Reading mutations in a minibinder against a GNAT acetyltransferase domain protein

The target is an acetyltransferase (GNAT) domain protein: MEKNQPEIRLVNSWPEDEIVLLYKAGGWWKDSYDKAEVPQLITGSFAFAVAVDQKTGKSIGMGRVLSDGVSAAYIQDVVVLAQYRSENMGKKIVQILIDFCISKGIQWIGLIAEPGSSQFYTTLGFKSMEDYVPMLYTMEK

The starting minibinder is: KMFRAIIEVPESDAEELKAELIAELGIADPMESQQLHPAYIDGGSALFSVLTDDEERIKRVKAIFERYRRRQQ

Every structure and binding verdict here comes from computation rather than experiment.

Problem: Hypothetically, would A39L make this binder worse at binding the target or better?

Solution: Far worse, by prediction. The binder's A39, on its second strand, rests against target I96. Leucine also reaches target I8, R9 and L10, but binder L47 loses touch with target F100. The larger side chain probably crowds a tight space. The starting design remains the parent, the best design so far.

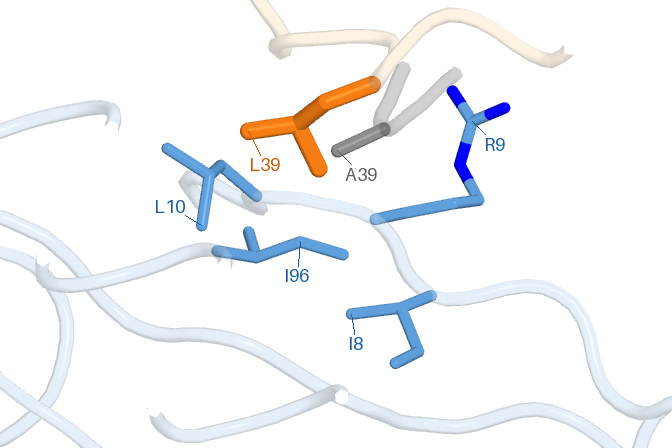
A39L near target I8, R9, L10 and I96, with the old side chain gray, the new one orange and target residues blue. The close-ups each come from a single predicted structure, whose polar contacts are dashed; the description keeps to bonds found in a majority of the models.

Problem: Suppose F3Y+Q34N were present. Would this become a poorer binder?

Solution: No, a better one in the model. Binder position 3, on the first strand, makes no lasting target contact either way. In a loop, Q34 grazes target K92, and N34 grazes N88 too. Nearby, binder P30 gains a backbone hydrogen bond to K92, and binder M31 settles against target M89 and K92. The loop may be seated better, though neither mutation can be credited alone. This variant becomes the parent.

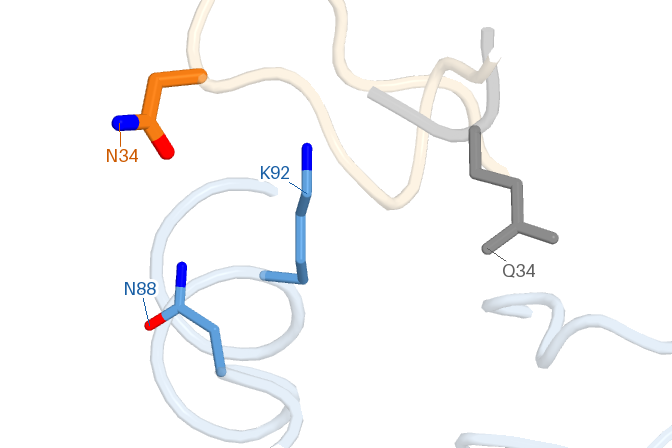
Q34N near target N88 and K92, with the old binder overlaid on the new pose.

Problem: Is the E8K+D42L variant going to bind the target worse?

Solution: Yes, it is predicted to be much worse, with no reliable placement on the target. In the parent, binder E8 forms a salt bridge with target K104. Binder D42, just past the second strand, forms one with target R9, touches V11 and N12, and hydrogen-bonds to the backbone at L10 and N12. Removing both acids, and putting a lysine opposite a lysine, plausibly spoils the charge match. The parent stays.

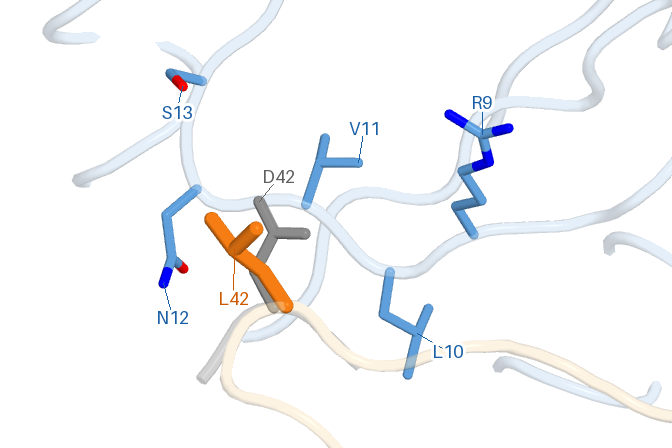
D42L beside target R9, L10, V11, N12 and S13.

Problem: Would P38V weaken or strengthen predicted binding?

Solution: It strengthens it. Proline and valine alike only brush target I8 and I96 from the binder's second strand. Binder H37 gains contact with I96 but loses a hydrogen bond to target K92, while binder I41 and L47 let go of target F100 and D99, respectively. These shifts do not clearly explain the gain. Valine suits strands and restores the backbone NH that proline lacks, so a more regular strand may be the cause. P38V joins the parent.

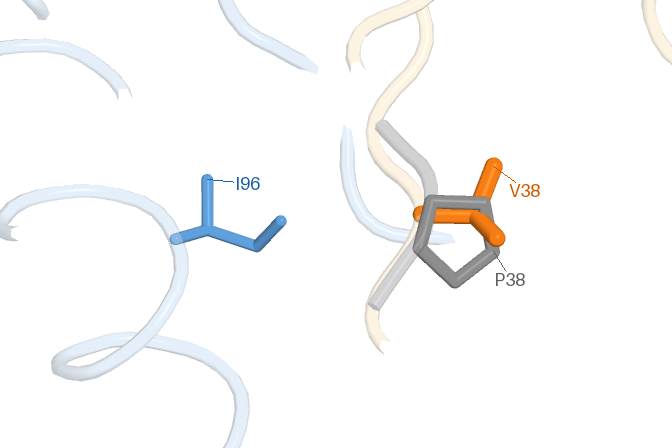
P38V beside target I96.

Problem: Suppose the binder carried Q35E+K59E. Would it be a poorer binder?

Solution: No, it is expected to be about as good as before. Binder position 35 is in a loop and 59 is on the second helix, and neither holds a target contact before or after. The added negative charge apparently has little to act on, and the parent is unchanged.

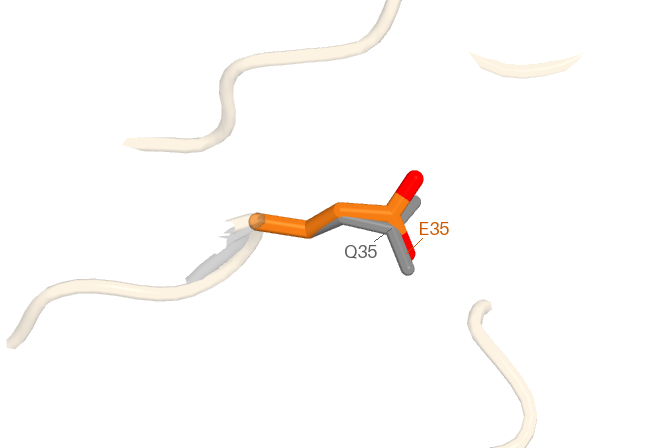
Q35E, with no target residue near enough to draw.

Problem: Is the S33A+H37E variant going to bind worse?

Solution: Yes, far worse in the prediction. The binder's loop residue S33 makes a backbone hydrogen bond with target K92, which A33 does not keep, and binder P30 and L36 lose theirs too. On the second strand, H37 lies against target K92, Q95 and I96, whereas E37 misses Q95. Binder I41 and L47 regain target F100 and D99, but the loosened hold on K92 seems to matter more. Either mutation could be responsible, and both are dropped.

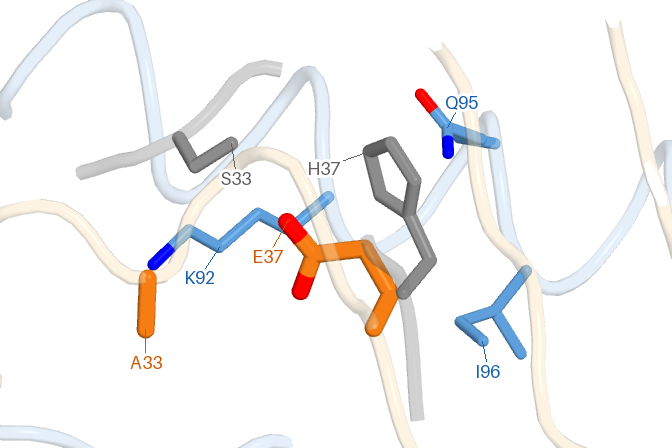
H37E and S33A near target K92, Q95 and I96.

Problem: Hypothetically, would I6F+E32Y make binding worse or better?

Solution: Worse, as modelled. The binder's I6, on the first strand, sits against target D99 and I102, while phenylalanine keeps only I102. In the loop, binder E32 hydrogen-bonds to target N88, and tyrosine merely leans on it. Both rings seem to fit less well than the side chains they replace, though their effects cannot be separated. The parent stands.

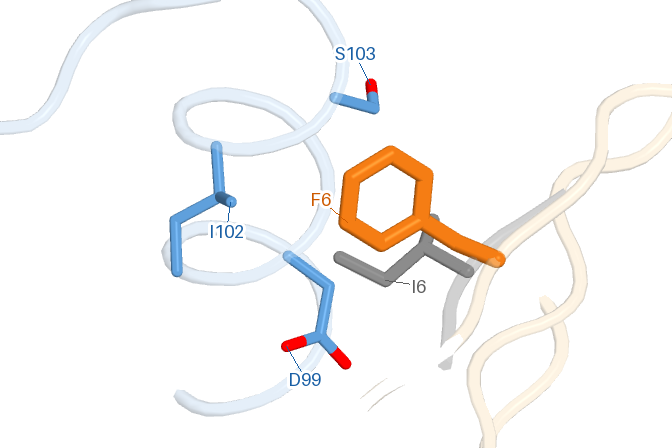
I6F near target D99, I102 and S103.

Problem: Suppose A39R+L47V were present. Would this be a poorer binder?

Solution: Yes, a much poorer one by prediction, with no dependable bound arrangement. In the parent, binder A39 nestles against target I8 and I96, and L47, on the third strand, meets target F100. Arginine brings bulk and charge to a nonpolar spot where leucine already fared badly, and valine may be too short to reach F100. Neither is kept.

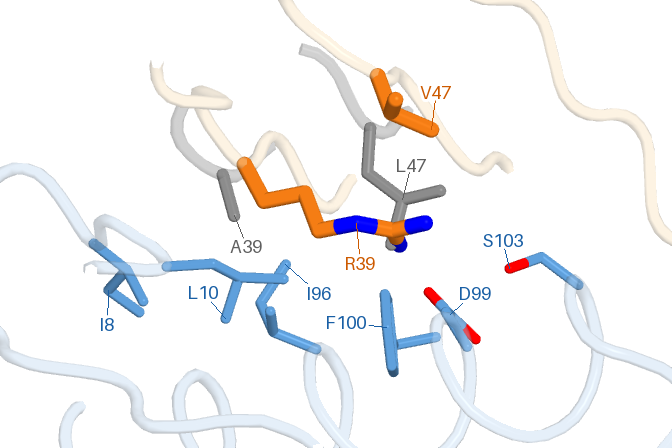
A39R and L47V among target I8, L10, I96, D99, F100 and S103.

Problem: Is the I6V variant going to bind the target worse?

Solution: Yes, the computed binding is worse. One carbon smaller than isoleucine, the binder's V6 still touches target D99 but no longer reaches I102. Binder L47 picks up D99, without making up the difference. This lone mutation suggests that isoleucine's reach to the nonpolar I102 matters, and the parent keeps I6.

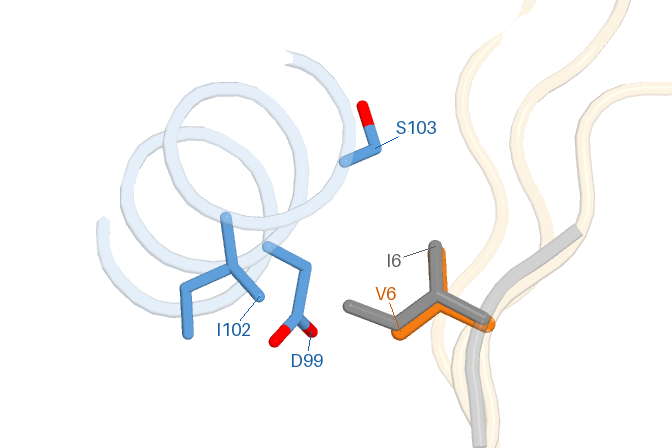
I6V near target D99, I102 and S103.

Problem: Would I6N+S49R make the binder worse or better?

Solution: Far worse, the model predicts. The binder's polar N6 holds neither target D99 nor I102. On the third strand, S49 hydrogen-bonds to D99, while R49 touches it with no hydrogen bond or salt bridge, despite their opposite charges. Binder R4 also loses I102, and P30 and S33 lose their bonds to target K92. The binder gains contacts with target Q5, F100 and D99 through M31, I41 and L47, which suggests a shift into a less favorable fit. The parent remains.

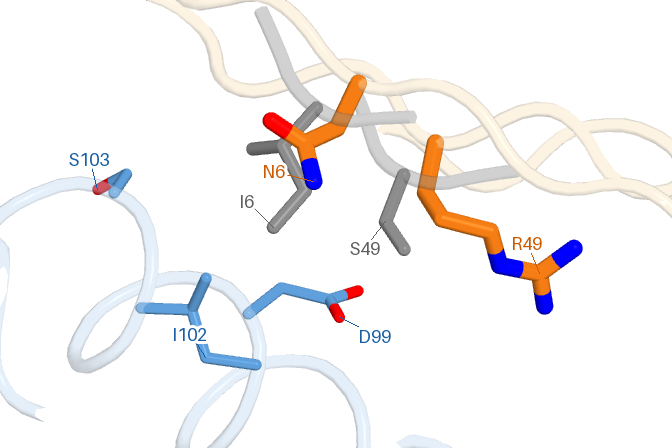
I6N and S49R near target D99, I102 and S103.

Problem: Suppose the binder had A39R+I41M. Would it bind more poorly?

Solution: Yes, much more poorly in the prediction, which finds no trustworthy docked position. Both sites are on the binder's second strand, where A39 faces target I8 and I96, and I41 meets target L10. Every larger residue tried at 39 has come with a steep drop, so arginine is the likelier cause, although methionine may contribute. The variant is set aside.

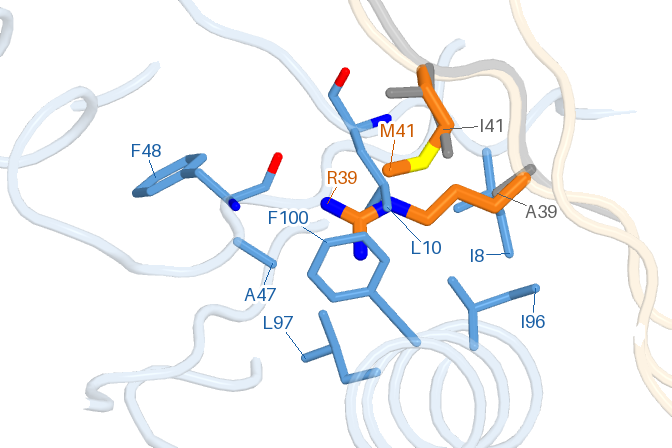
A39R and I41M overlaid on the parent's pose, near target I8, L10, A47, F48, I96, L97 and F100.

Problem: Is the D53E variant going to bind worse?

Solution: No, it should bind about equally, according to the model. This binder loop position has no persistent target contact as either acid, and the mutation preserves the charge. The parent keeps D53.

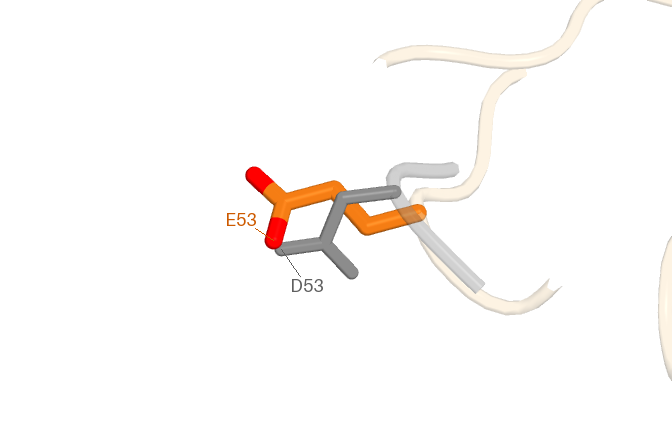
D53E, with no target residue within drawing range.

Problem: Hypothetically, would E32V+L51F make binding worse or better?

Solution: Far worse, as computed. Valine cannot make the hydrogen bond that binder E32 offers target N88, and binder L36 loses its backbone bond to target K92. On the third strand, L51 touches target Q95, and F51 adds D99, while binder I41 and L47 regain target F100 and D99. The extra packing apparently cannot offset a loosened loop, or the ring itself may crowd the site. Neither mutation carries forward.

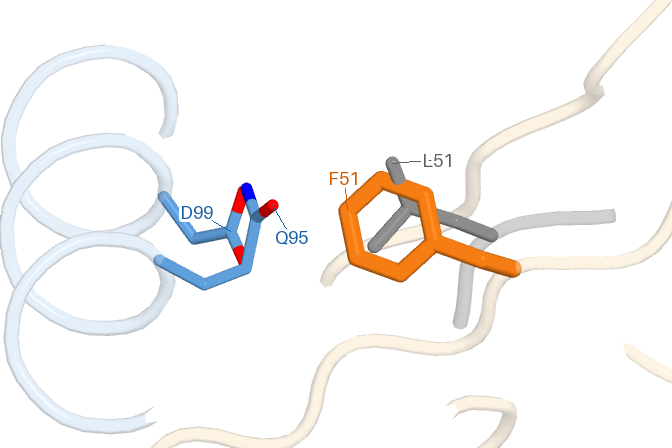
L51F beside target Q95 and D99.

Problem: Suppose Q35E were present alone. Would this be a poorer binder?

Solution: No, predicted binding is about the same. Neither side chain at this binder loop position stays in touch with the target. The result fits the earlier pairing with K59E and suggests that those mutations were not cancelling each other. The parent is retained.

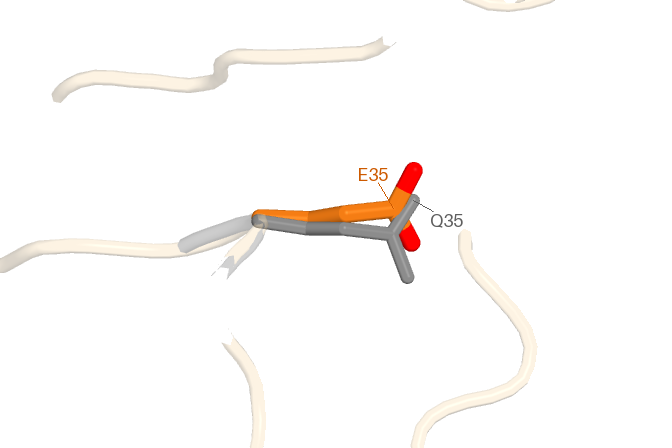
Q35E alone, with no target residue close enough to show.

Problem: Is the E56A variant going to bind worse?

Solution: No, about equally in the model. Position 56, on the binder's second helix, makes no regular target contact as glutamate or alanine, so its charge appears dispensable for the interface. The parent stays as it is.

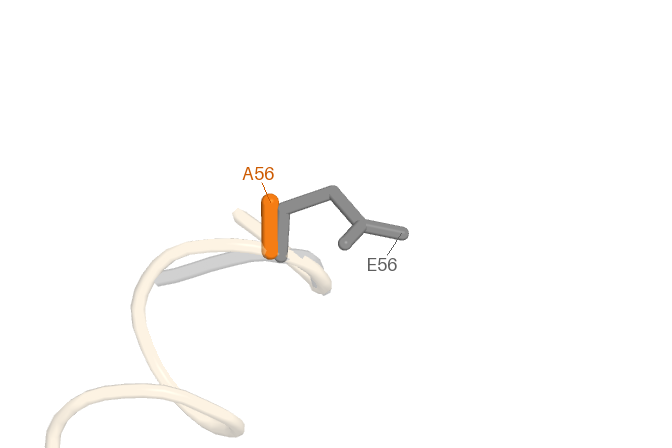
E56A, with no target residue near enough to appear.

Problem: Would L36E+Y40Q make this binder worse or better?

Solution: Worse, by prediction. On the binder's second strand, L36 makes a backbone hydrogen bond with target K92, whereas E36 only skims that lysine and forms no salt bridge. Q40 preserves the backbone pairing with target I8 and L10 but gives up the tyrosine's contact with E7. Binder L47 gains target D99. Either loss could explain the decline, and the parent is kept.

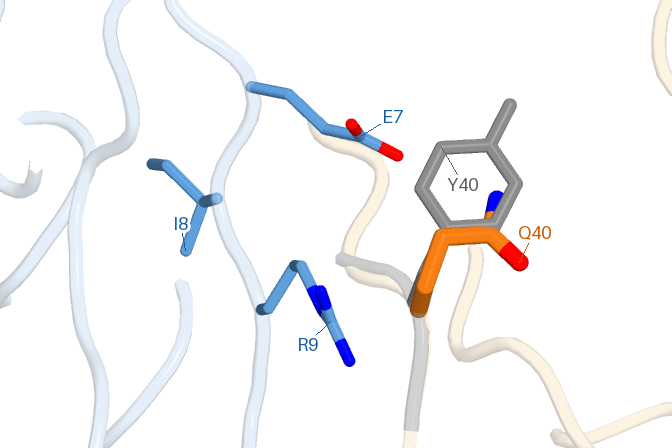
Y40Q beside target E7, I8 and R9.

The best design overall carries F3Y+Q34N+P38V. It is predicted to bind far better than the starting design, with a confidently modelled interface: KMYRAIIEVPESDAEELKAELIAELGIADPMESNQLHVAYIDGGSALFSVLTDDEERIKRVKAIFERYRRRQQ

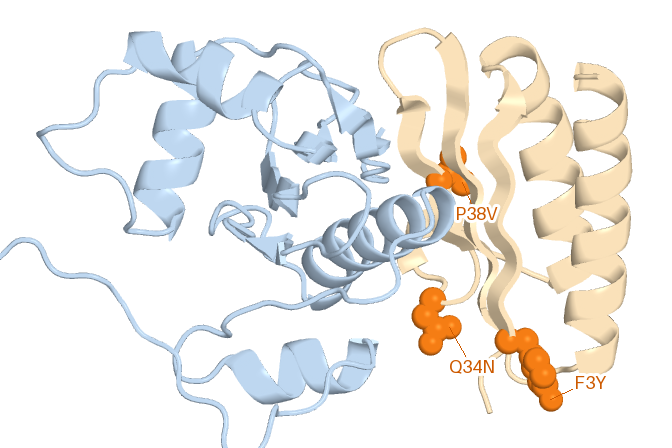
The final complex, with the target pale blue, the binder pale orange and the side chains that differ from the start as orange spheres.

For this target, the predictions favor a binder strand that pairs with the target's backbone at I8 and L10, through binder Y40 and D42. That strand does best with valine rather than proline at 38 and a small alanine at 39, facing target I8 and I96. The favored design also keeps the binder's Y40 ring against target E7 and its nonpolar I41 and L47 against target L10 and F100.

Along the target's helix, the predictions favor isoleucine at binder position 6 to span D99 and I102, a small hydrogen-bonding S49 at D99, and H37 and L51 against Q95. Binder residues 30 to 36 should hold target K92 through backbone hydrogen bonds, with M31 against target M89 and a polar E32 at target N88. Charges are complementary, with binder R4, E8 and D42 meeting target D99, K104 and R9. Apart from positions 6, 38 and 39, these preferences rest on modelled contacts and paired mutations, so they are less certain.

The predictions argue against bulk at binder position 39, a shorter side chain at 6, and mutations that remove the salt bridges or loosen the hold on target K92. The mutations tried at binder positions 35, 53, 56 and 59 make little computed difference, and added contacts alone are no sign of a better design.